Mutating an antibody Fv against a UBP-type domain

The target is a UBP-type domain-containing protein from a bacterium of the Terrabacteria group; the sequence may represent just one domain.

Target sequence: MRYDATVIDPTVPPSGTGCVECDEVGGWWLHLRRCASCGHIGCCDNSPAQHATAHAAVTGHPVIRSFEPGEDWFWDYRTDSFMHGPPLAPPLHHPLDQPVPGPRGRVPADWRSRLNP

Starting Fv: VH: DVQLQESGPSLVKPSQTLSLTCSVTGDLNRKDFLSWIRKFPGNRLEYMGYVFGKVDIYYNPSLKSRISITRDTSKNQYYLDLNSVTTEDTATYYCANDPKSYWGQGTLVTVSA VL: DIVLTQSPATLSVTPGNSVSLSCRASQSVESSLHWYQQKSHESPRLLIKFASTLASGIPSRFSGSGSGTDFTLSINSVETEDFGMYFCQQDWGIIPTFGGGTKLEIK

Modelled complex:
Amino acid sequence: MRYDATVIDPTVPPSGTGCVECDEVGGWWLHLRRCASCGHIGCCDNSPAQHATAHAAVTGHPVIRSFEPGEDWFWDYRTDSFMHGPPLAPPLHHPLDQPVPGPRGRVPADWRSRLNP
Amino acid sequence: DVQLQESGPSLVKPSQTLSLTCSVTGDLNRKDFLSWIRKFPGNRLEYMGYVFGKVDIYYNPSLKSRISITRDTSKNQYYLDLNSVTTEDTATYYCANDPKSYWGQGTLVTVSA
Amino acid sequence: DIVLTQSPATLSVTPGNSVSLSCRASQSVESSLHWYQQKSHESPRLLIKFASTLASGIPSRFSGSGSGTDFTLSINSVETEDFGMYFCQQDWGIIPTFGGGTKLEIK
């Protein structure tokens, strides 16, 4: 598959199984996104903190991939649209037993009321 | 206040698609969920799926291959399509704005030949 | 899939007596467990949210308790208007689920 190697590095593994910034500050997430350039794992725009979008803004890395099981779509912040991308270095999703929303122990009972639309 | 009202056919034949509309009056909170829930004869409730915000839609896995929830934000309407119905899909169908807040009055849909 | 099991399926009670209805979850739902009443030909009505918080406009004879997997709805001094179906519902998981219901009927 052709891809833009200036913004996608398929050899870089994900940074971990949870949102980097949420883990640092004790936050929680709905879904996870993976930076296609550096492997940063951040929380999605529906999550309280929207760390994946903040990461893209700070670093200029414009492409993410879903880090959810069963999903393989990419998103391009430059065009605000879905795109296809090459296979990335494994793992391709967070562990199947990791809760959504997550992580275990930090999700409030009223989490649905705290999401961003 | 928010008001919800379901509309659509009351009789659908087996193998057809059941299509319902939820019309919303009033302002939904941006964090509100619009849900489809059904009640079978015998009083069992099933959460079919919901839409959150502008783009996020979630389906009950038991219905995943047959269900579609869509919306028209200009009309403030939400739509349920359930494909390939059988008599076991006979139920009263509700839309709800986060079931902890507002429910529609419900509409009975009978599936029979 | 989080299964909620309600018991008993039917509960007969004389008005003025108190009752408790049980809801058990197949896995922890924390406190994200809510109780609804549904009378014939009506939409469900929220009674208790988040295990123990009384919903607006609901009489104080209703109360809820529990967390994790075991939950109880209590009705102190049942009134004739209380007869009908009672459902528990969890929204801890990404897809909410309902219990099978308890029918409260006059003895």
């Amino acid at each position: 598959m052709r891809y833009d190697a200036t913004v996608i590095d398929p050899t870089v593994p994900p940074s971990g199984t949870g949102c980097v910034e949420c883990d640092e500050v004790g936050g929680w997430w709905l879904h996870l996104r993976r930076c296609a350039s550096c492997g940063h794992i951040g929380c999605c725009d529906n999550s309280p903190a929207q760390h994946a979008t903040a990461h893209a803004a700070v670093t200029g890395h414009p492409v993410i991939r879903s880090f959810e099981p069963g999903e393989d779509w990419f998103w391009d912040y430059r065009t605000d649209s879905f795109m296809h991308g090459p296979p990335l270095a494994p793992p391709l999703h967070h562990p199947l037993d990791q809760p959504v929303p997550g992580p275990r122990g930090r999700v409030p009972a009223d989490w649905r009321s705290r999401l961003n639309p | 206040d928010v008001q919800l009202q379901e509309s659509g056919p009351s009789l659908v034949k087996p193998s057809q698609t059941l299509s319902l509309t939820c019309s919303v009056t009033g302002d939904l909170n941006r964090k509100d969920f619009l849900s489809w829930i059904r009640k079978f004869p015998g009083n069992r409730l099933e959460y079919m799926g919901y839409v959150f915000g502008k783009v996020d839609i979630y389906y009950n896995p038991s219905l995943k291959s047959r269900i579609s929830i869509t919306r028209d934000t200009s009309k403030n309407q939400y739509y349920l399509d359930l494909n390939s119905v059988t008599t076991e899909d006979t139920a009263t169908y509700y839309c709800a704005n986060d079931p902890k807040s507002y429910w529609g009055q419900g509409t009975l849909v009978t599936v029979s030949a | 899939d989080i299964v909620l099991t309600q018991s008993p399926a039917t509960l007969s009670v004389t008005p003025g007596n108190s009752v408790s209805l049980s809801c058990r979850a197949s896995q922890s739902v924390e406190s994200s467990l809510h109780w609804y009443q549904q009378k014939s030909h009506e939409s469900p009505r929220l009674l208790i949210k988040f295990a123990s918080t009384l919903a607006s406009g609901i009489p104080s004879r209703f109360s809820g308790s529990g967390s994790g997997t075991d939950f109880t709805l209590s009705i102190n001094s049942v009134e004739t208007e209380d007869f009908g179906m009672y459902f528990c519902q969890q929204d801890w998981g990404i897809i909410p689920t309902f219990g099978g219901g308890t029918k409260l009927e006059i003895k």

The site consists mostly of loops, including H31, N46 and the C-terminal stretch ending at P117, with W111 and R112 in a helix. Binder residues carry the prefix H: (heavy chain) or L: (light chain), target residues carry none, and numbering is sequential along each chain. All structures and binding effects here come from prediction, not laboratory measurement. Each design is made from the baseline, the best so far, and its mutations are carried forward only if it does better.

1. The first design is H:K31→W + H:F52→M. H:K31, in CDR-H1, rests against P117, and H:F52, in CDR-H2, against L115, N116 and P117. Compared with the baseline, it shows a large loss of predicted affinity. The pose shifts: tryptophan meets S113, methionine keeps only L115, and L:F50 leaves A109. Releasing the target's tail may be responsible, though the mutations cannot be judged separately.

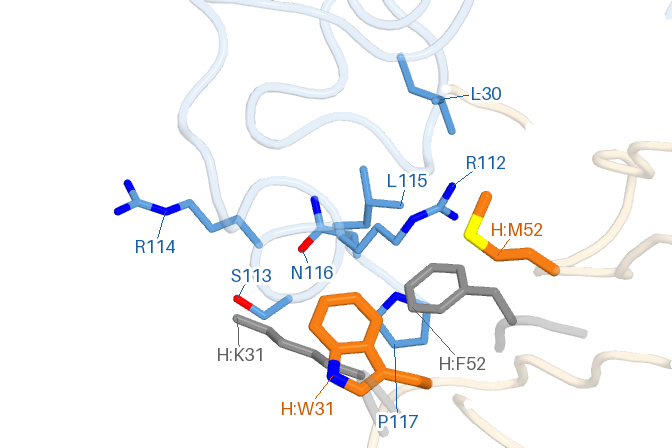
H:K31→W + H:F52→M near S113 and L115 to P117, with old side chains gray, new ones orange and target residues blue. Only one of the repeated predictions is pictured each time, with dashes for its possible hydrogen bonds; some don't hold up in repeat predictions, and the text doesn't count them.

2. L:I94→V shortens a CDR-L3 residue whose backbone hydrogen-bonds to R112. If it is made, the Fv is expected to bind much worse. No reliable pose emerges. Valine has the same backbone groups, so the starting contacts do not explain the loss.

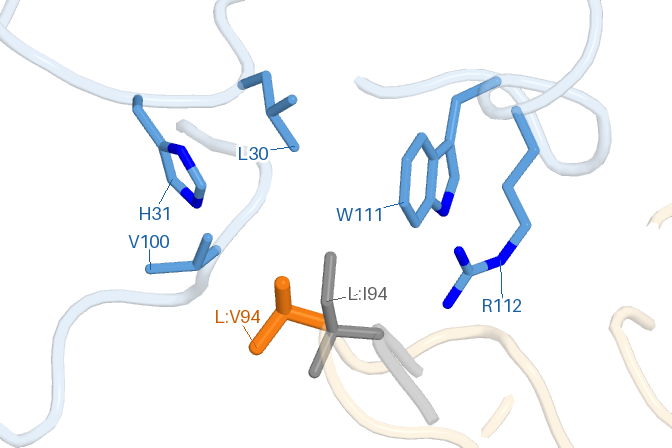
L:I94→V beside V100, W111 and R112.

3. H:F52→T + H:K100→L + L:A55→E replaces the ring on the target's tail and two residues, in CDR-H3 and CDR-L2, without stable target contacts. When these are introduced, predicted binding is weakened. None of the new residues holds the target. Threonine is probably too small to cover L115 to P117, although the other mutations may contribute.

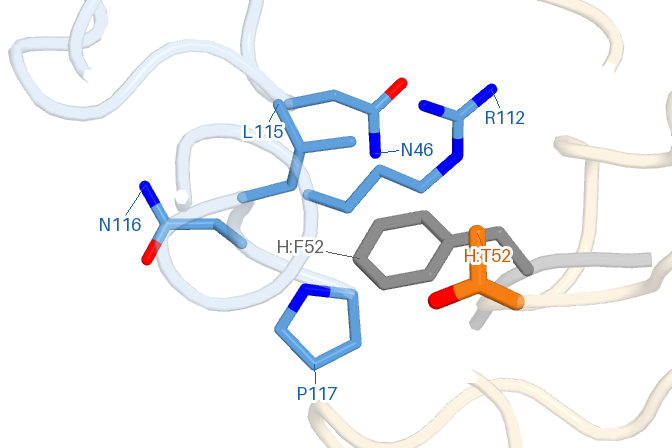
H:F52→T near L115, N116 and P117.

4. H:F52→T + H:D56→I alters the same ring and the CDR-H2 aspartate that hydrogen-bonds to N46. Once these are made, the modelled interaction is severely undermined. The Fv has no dependable placement. Isoleucine's side chain cannot hydrogen-bond, so the loop may lose two holds at once.

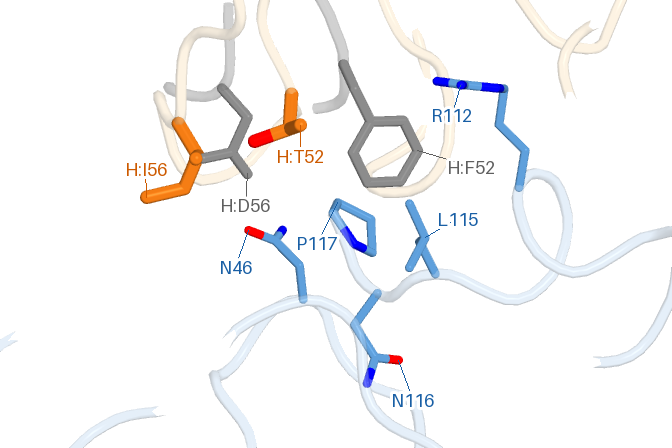
H:F52→T + H:D56→I near N46 and L115 to P117.

5. H:G53→A adds a methyl group where CDR-H2 grazes P117. This variant should bind about as well as the baseline, according to the prediction. Alanine now packs against the proline; the extra contact apparently fits but adds little.

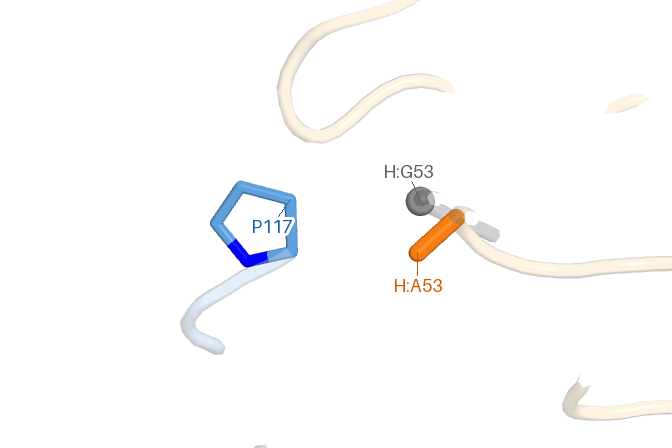
H:G53→A beside P117.

6. H:Y50→R + L:D91→G changes two partners of R112: the CDR-H2 tyrosine hydrogen-bonds to it, while the CDR-L3 aspartate packs against it and bonds through the backbone. Relative to the baseline, predicted affinity falls sharply. No trustworthy pose is found. Adding a positive charge and removing a negative one plausibly makes the pocket inhospitable to arginine.

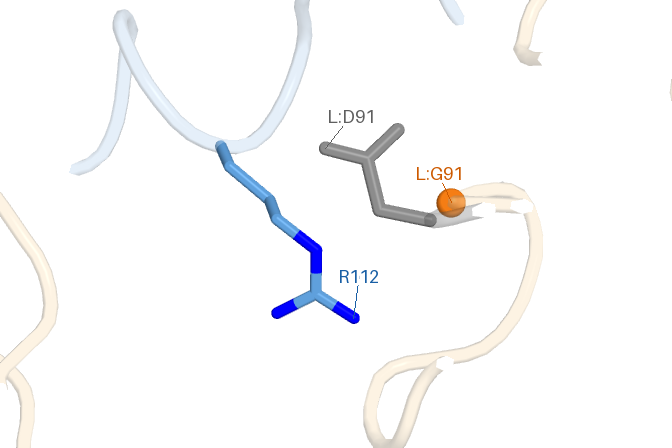
L:D91→G near R112, with the variant laid onto the baseline pose.

7. H:F33→I + H:F52→T + L:P96→A replaces the ring on the tail and two residues, in CDR-H1 and CDR-L3, that pack against R112. With these mutations, the Fv is expected to bind worse. Isoleucine still meets R112, alanine only grazes it, and threonine brushes N46, against which H:D56 now packs. The lost cover over L115 to P117 is again a likely contributor.

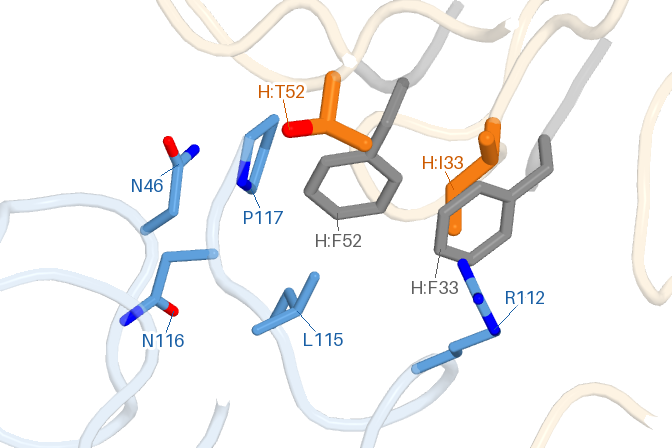
H:F33→I + H:F52→T near N46, R112 and L115 to P117.

8. H:K31→T + L:F50→I changes the lysine on P117 and the CDR-L2 ring lying against A109 and D110. When the pair is introduced, predicted binding is greatly weakened. The complex cannot be placed with confidence. Shorter, branched side chains may fail to reach either patch.

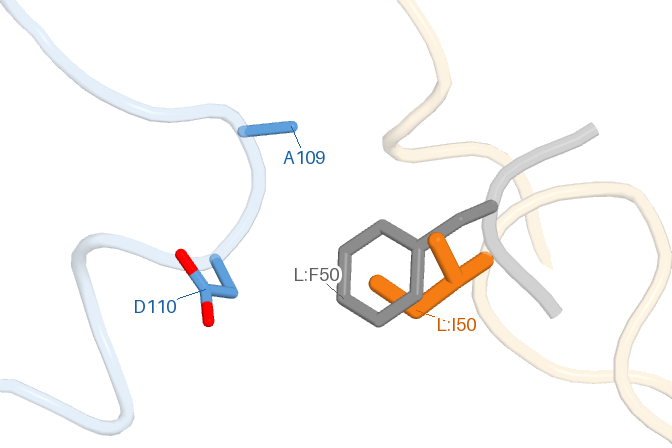
L:F50→I beside A109 and D110.

9. L:I94→L swaps the residue whose backbone bonds to R112 for its isomer. Once it is made, the modelled interaction is essentially preserved. The hydrogen bond remains. Since leucine is tolerated and valine is not, side-chain size may matter more here than branching.

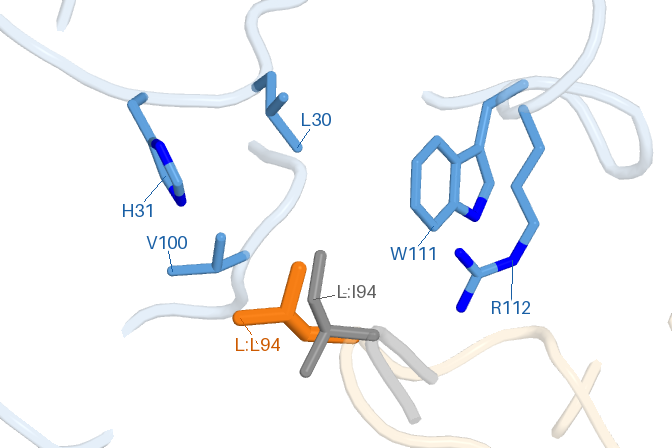
L:I94→L beside V100, W111 and R112.

10. L:S31→D places an acid in CDR-L1, where serine just brushes A109. The variant is predicted to bind far less tightly than the baseline. It yields no credible pose. So faint a contact explains little, though repulsion from the target's D110 is possible.

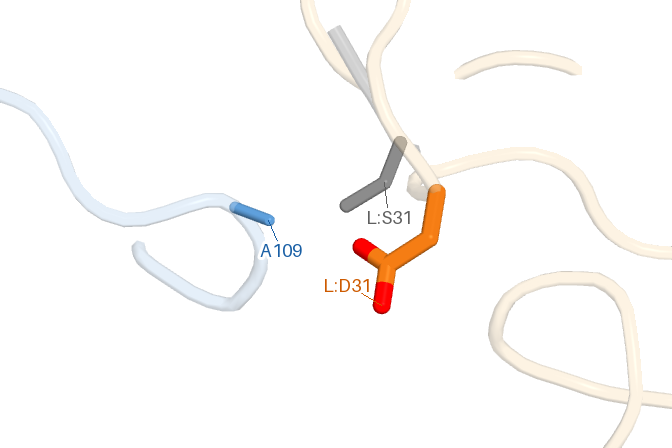
L:S31→D beside A109.

11. H:Y50→Q + H:F52→L + L:I94→D replaces two residues that hydrogen-bond to R112, plus the ring on the tail. Compared with the baseline, the design shows a large loss of predicted affinity. Its position on the target is unresolved. Removing two rings and charging a hydrophobic position could each be costly.

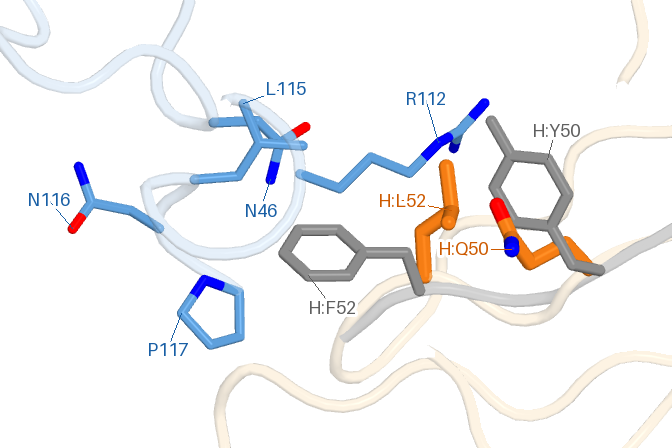
H:Y50→Q + H:F52→L near R112 and L115 to P117, with the variant laid onto the baseline pose.

12. H:K100→L + H:S101→A + L:P96→A changes two CDR-H3 residues with no lasting target contact and the proline against R112. If these are made, the Fv is expected to bind about equally well. CDR-H3 stays clear, and L:A96 only skims R112. The H:Y50 bond to R112 and the L:W92 packing on W111 disappear, while L:I94 gains packing and a backbone hydrogen bond with V100. These shifts may offset one another.

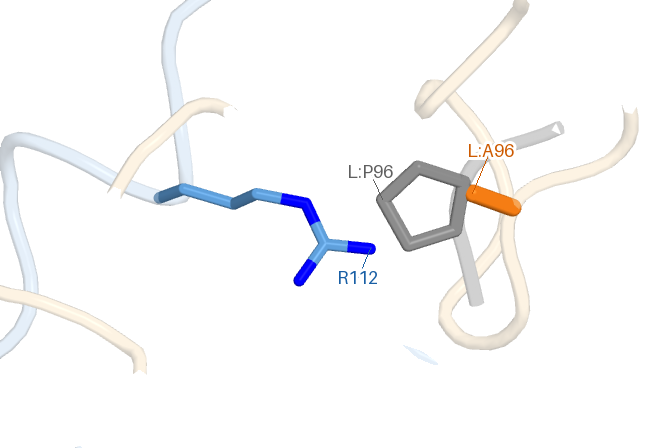
L:P96→A beside R112.

13. H:F33→W + L:F50→N + L:I94→S alters the ring against R112, the ring against A109 and D110, and a backbone partner of R112. When they are introduced, predicted binding is much weakened. No convincing pose results. Tryptophan may crowd the arginine, or the two small polar residues may give up needed hydrophobic bulk.

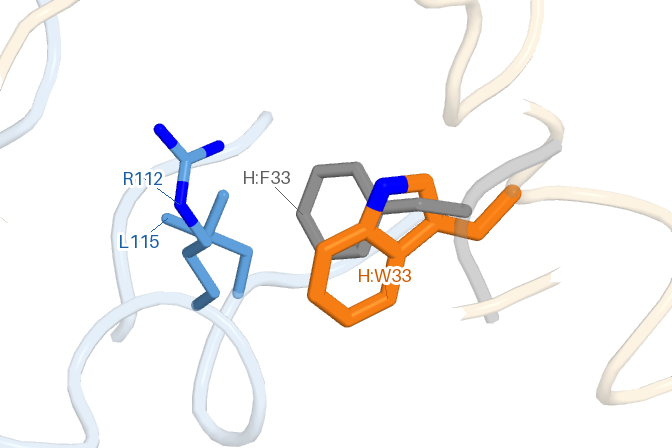
H:F33→W near R112 and L115, with the variant laid onto the baseline pose.

14. H:R30→V + H:D56→N + L:D91→E changes a CDR-H1 contact with P117, the hydrogen-bond partner of N46, and the acid against R112. Once these are made, the modelled interaction is strengthened, and this design becomes the baseline. Valine leaves the target, asparagine keeps the N46 bond, and glutamate adds a salt bridge to its existing R112 contacts. The longer acid's reach could explain the gain, but no mutation is tested alone.

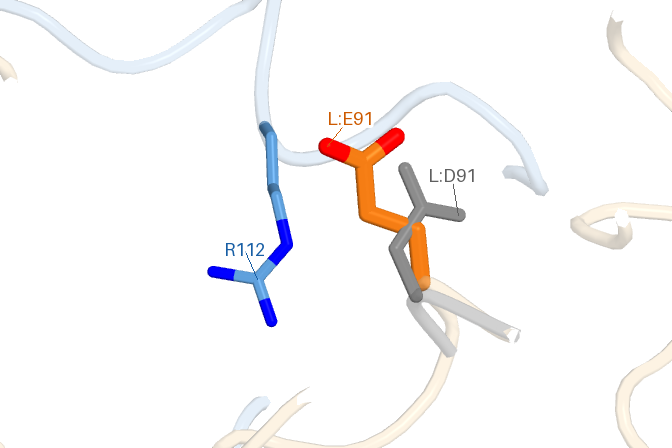
L:D91→E beside R112.

15. H:N56→R lengthens and charges the residue bonded to N46. The variant is predicted to bind more tightly than the baseline and replaces it. Arginine keeps the N46 bond, although it approaches the like-charged R33 and H:F52 loses a contact with N46. These contacts do not explain the gain, but a long basic side chain could sense the target's acidic E71.

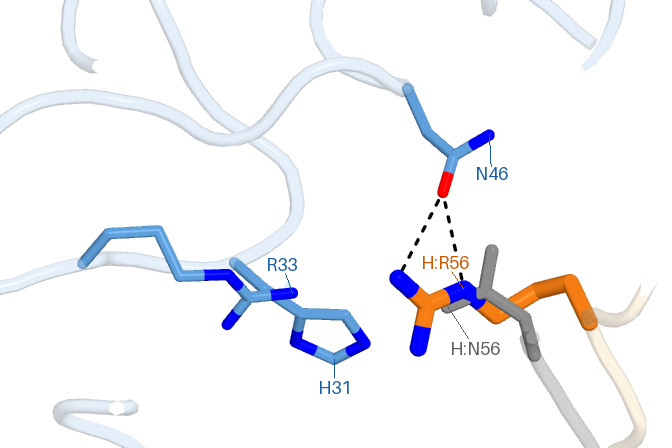
H:N56→R near H31, R33 and N46.

16. L:I94→F enlarges a residue that, in this baseline, packs against V100 as well as bonding to R112. By comparison, predicted affinity drops steeply. The ring keeps both contacts and adds L30 and H31, and H:R56 packs against N46. However, H:Y58 trades its hydrogen bond to H31 for packing, and L:F50 leaves A109. The bulkier residue probably disturbs its neighbors' fit, so added contacts need not help.

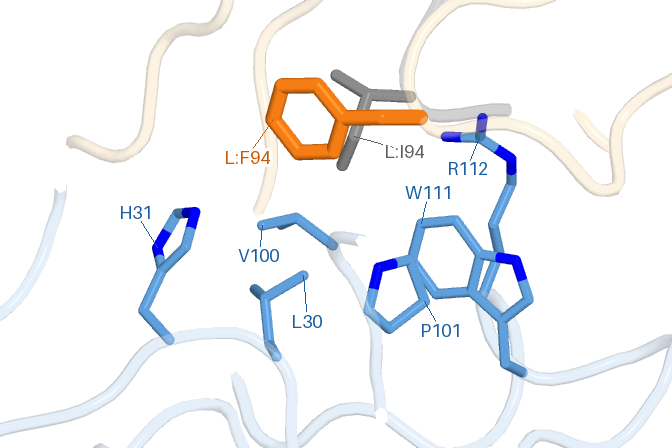
L:I94→F among L30, H31, V100 and R112.

17. L:E91→D + L:G93→T restores the original acid and adds a side chain to a CDR-L3 glycine. Both positions bond to R112 through the backbone, and L:E91 packs against it but shows no salt bridge in this baseline. With these mutations, the Fv is expected to bind better, and the design becomes the baseline. Both positions keep their contacts, leaving the gain unexplained. Threonine may stiffen the loop, though its effect is not isolated.

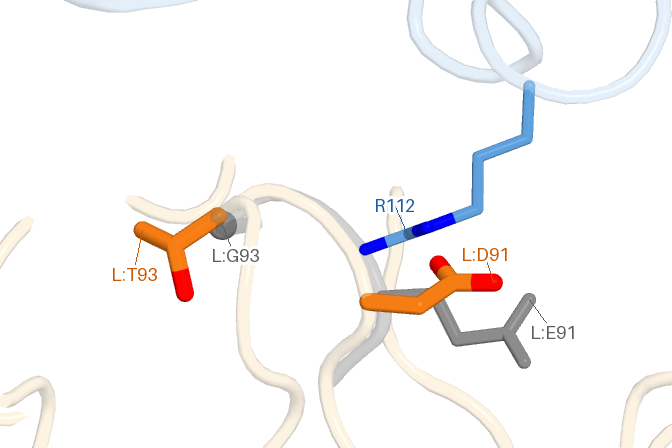
L:E91→D + L:G93→T beside R112.

Design 17 is the best overall, with a confidently modelled interface and far better predicted binding than the start. Its net mutations are H:R30→V + H:D56→R + L:G93→T, and here H:R56 forms a salt bridge with E71 while remaining near R33.

Final Fv: VH: DVQLQESGPSLVKPSQTLSLTCSVTGDLNVKDFLSWIRKFPGNRLEYMGYVFGKVRIYYNPSLKSRISITRDTSKNQYYLDLNSVTTEDTATYYCANDPKSYWGQGTLVTVSA VL: DIVLTQSPATLSVTPGNSVSLSCRASQSVESSLHWYQQKSHESPRLLIKFASTLASGIPSRFSGSGSGTDFTLSINSVETEDFGMYFCQQDWTIIPTFGGGTKLEIK

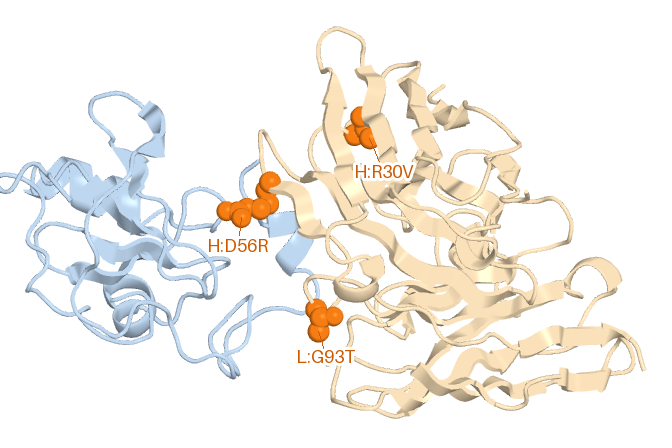
The final complex, with the target pale blue, the binder pale orange and side chains that differ from the start as orange spheres.

The predictions favor a pocket around R112, with backbone hydrogen bonds from L:D91, L:T93 and L:I94, packing from H:F33, and a hydrogen bond from H:Y50. An acid suits L:91, and L:94 prefers isoleucine or leucine over valine or phenylalanine. Around this pocket, the favored designs keep aromatic side chains: H:F52 on L115 to P117, L:F50 on A109 and D110, L:W92 on V107, A109 and W111, and H:Y58 bonded to H31. L:S32 bonds to the backbone of A109, and arginine does best of the residues tried at H:56.

The predictions disfavor an acid at L:31. They also argue against replacing the rings at H:50, H:52 or L:50, although those changes are only seen alongside other mutations.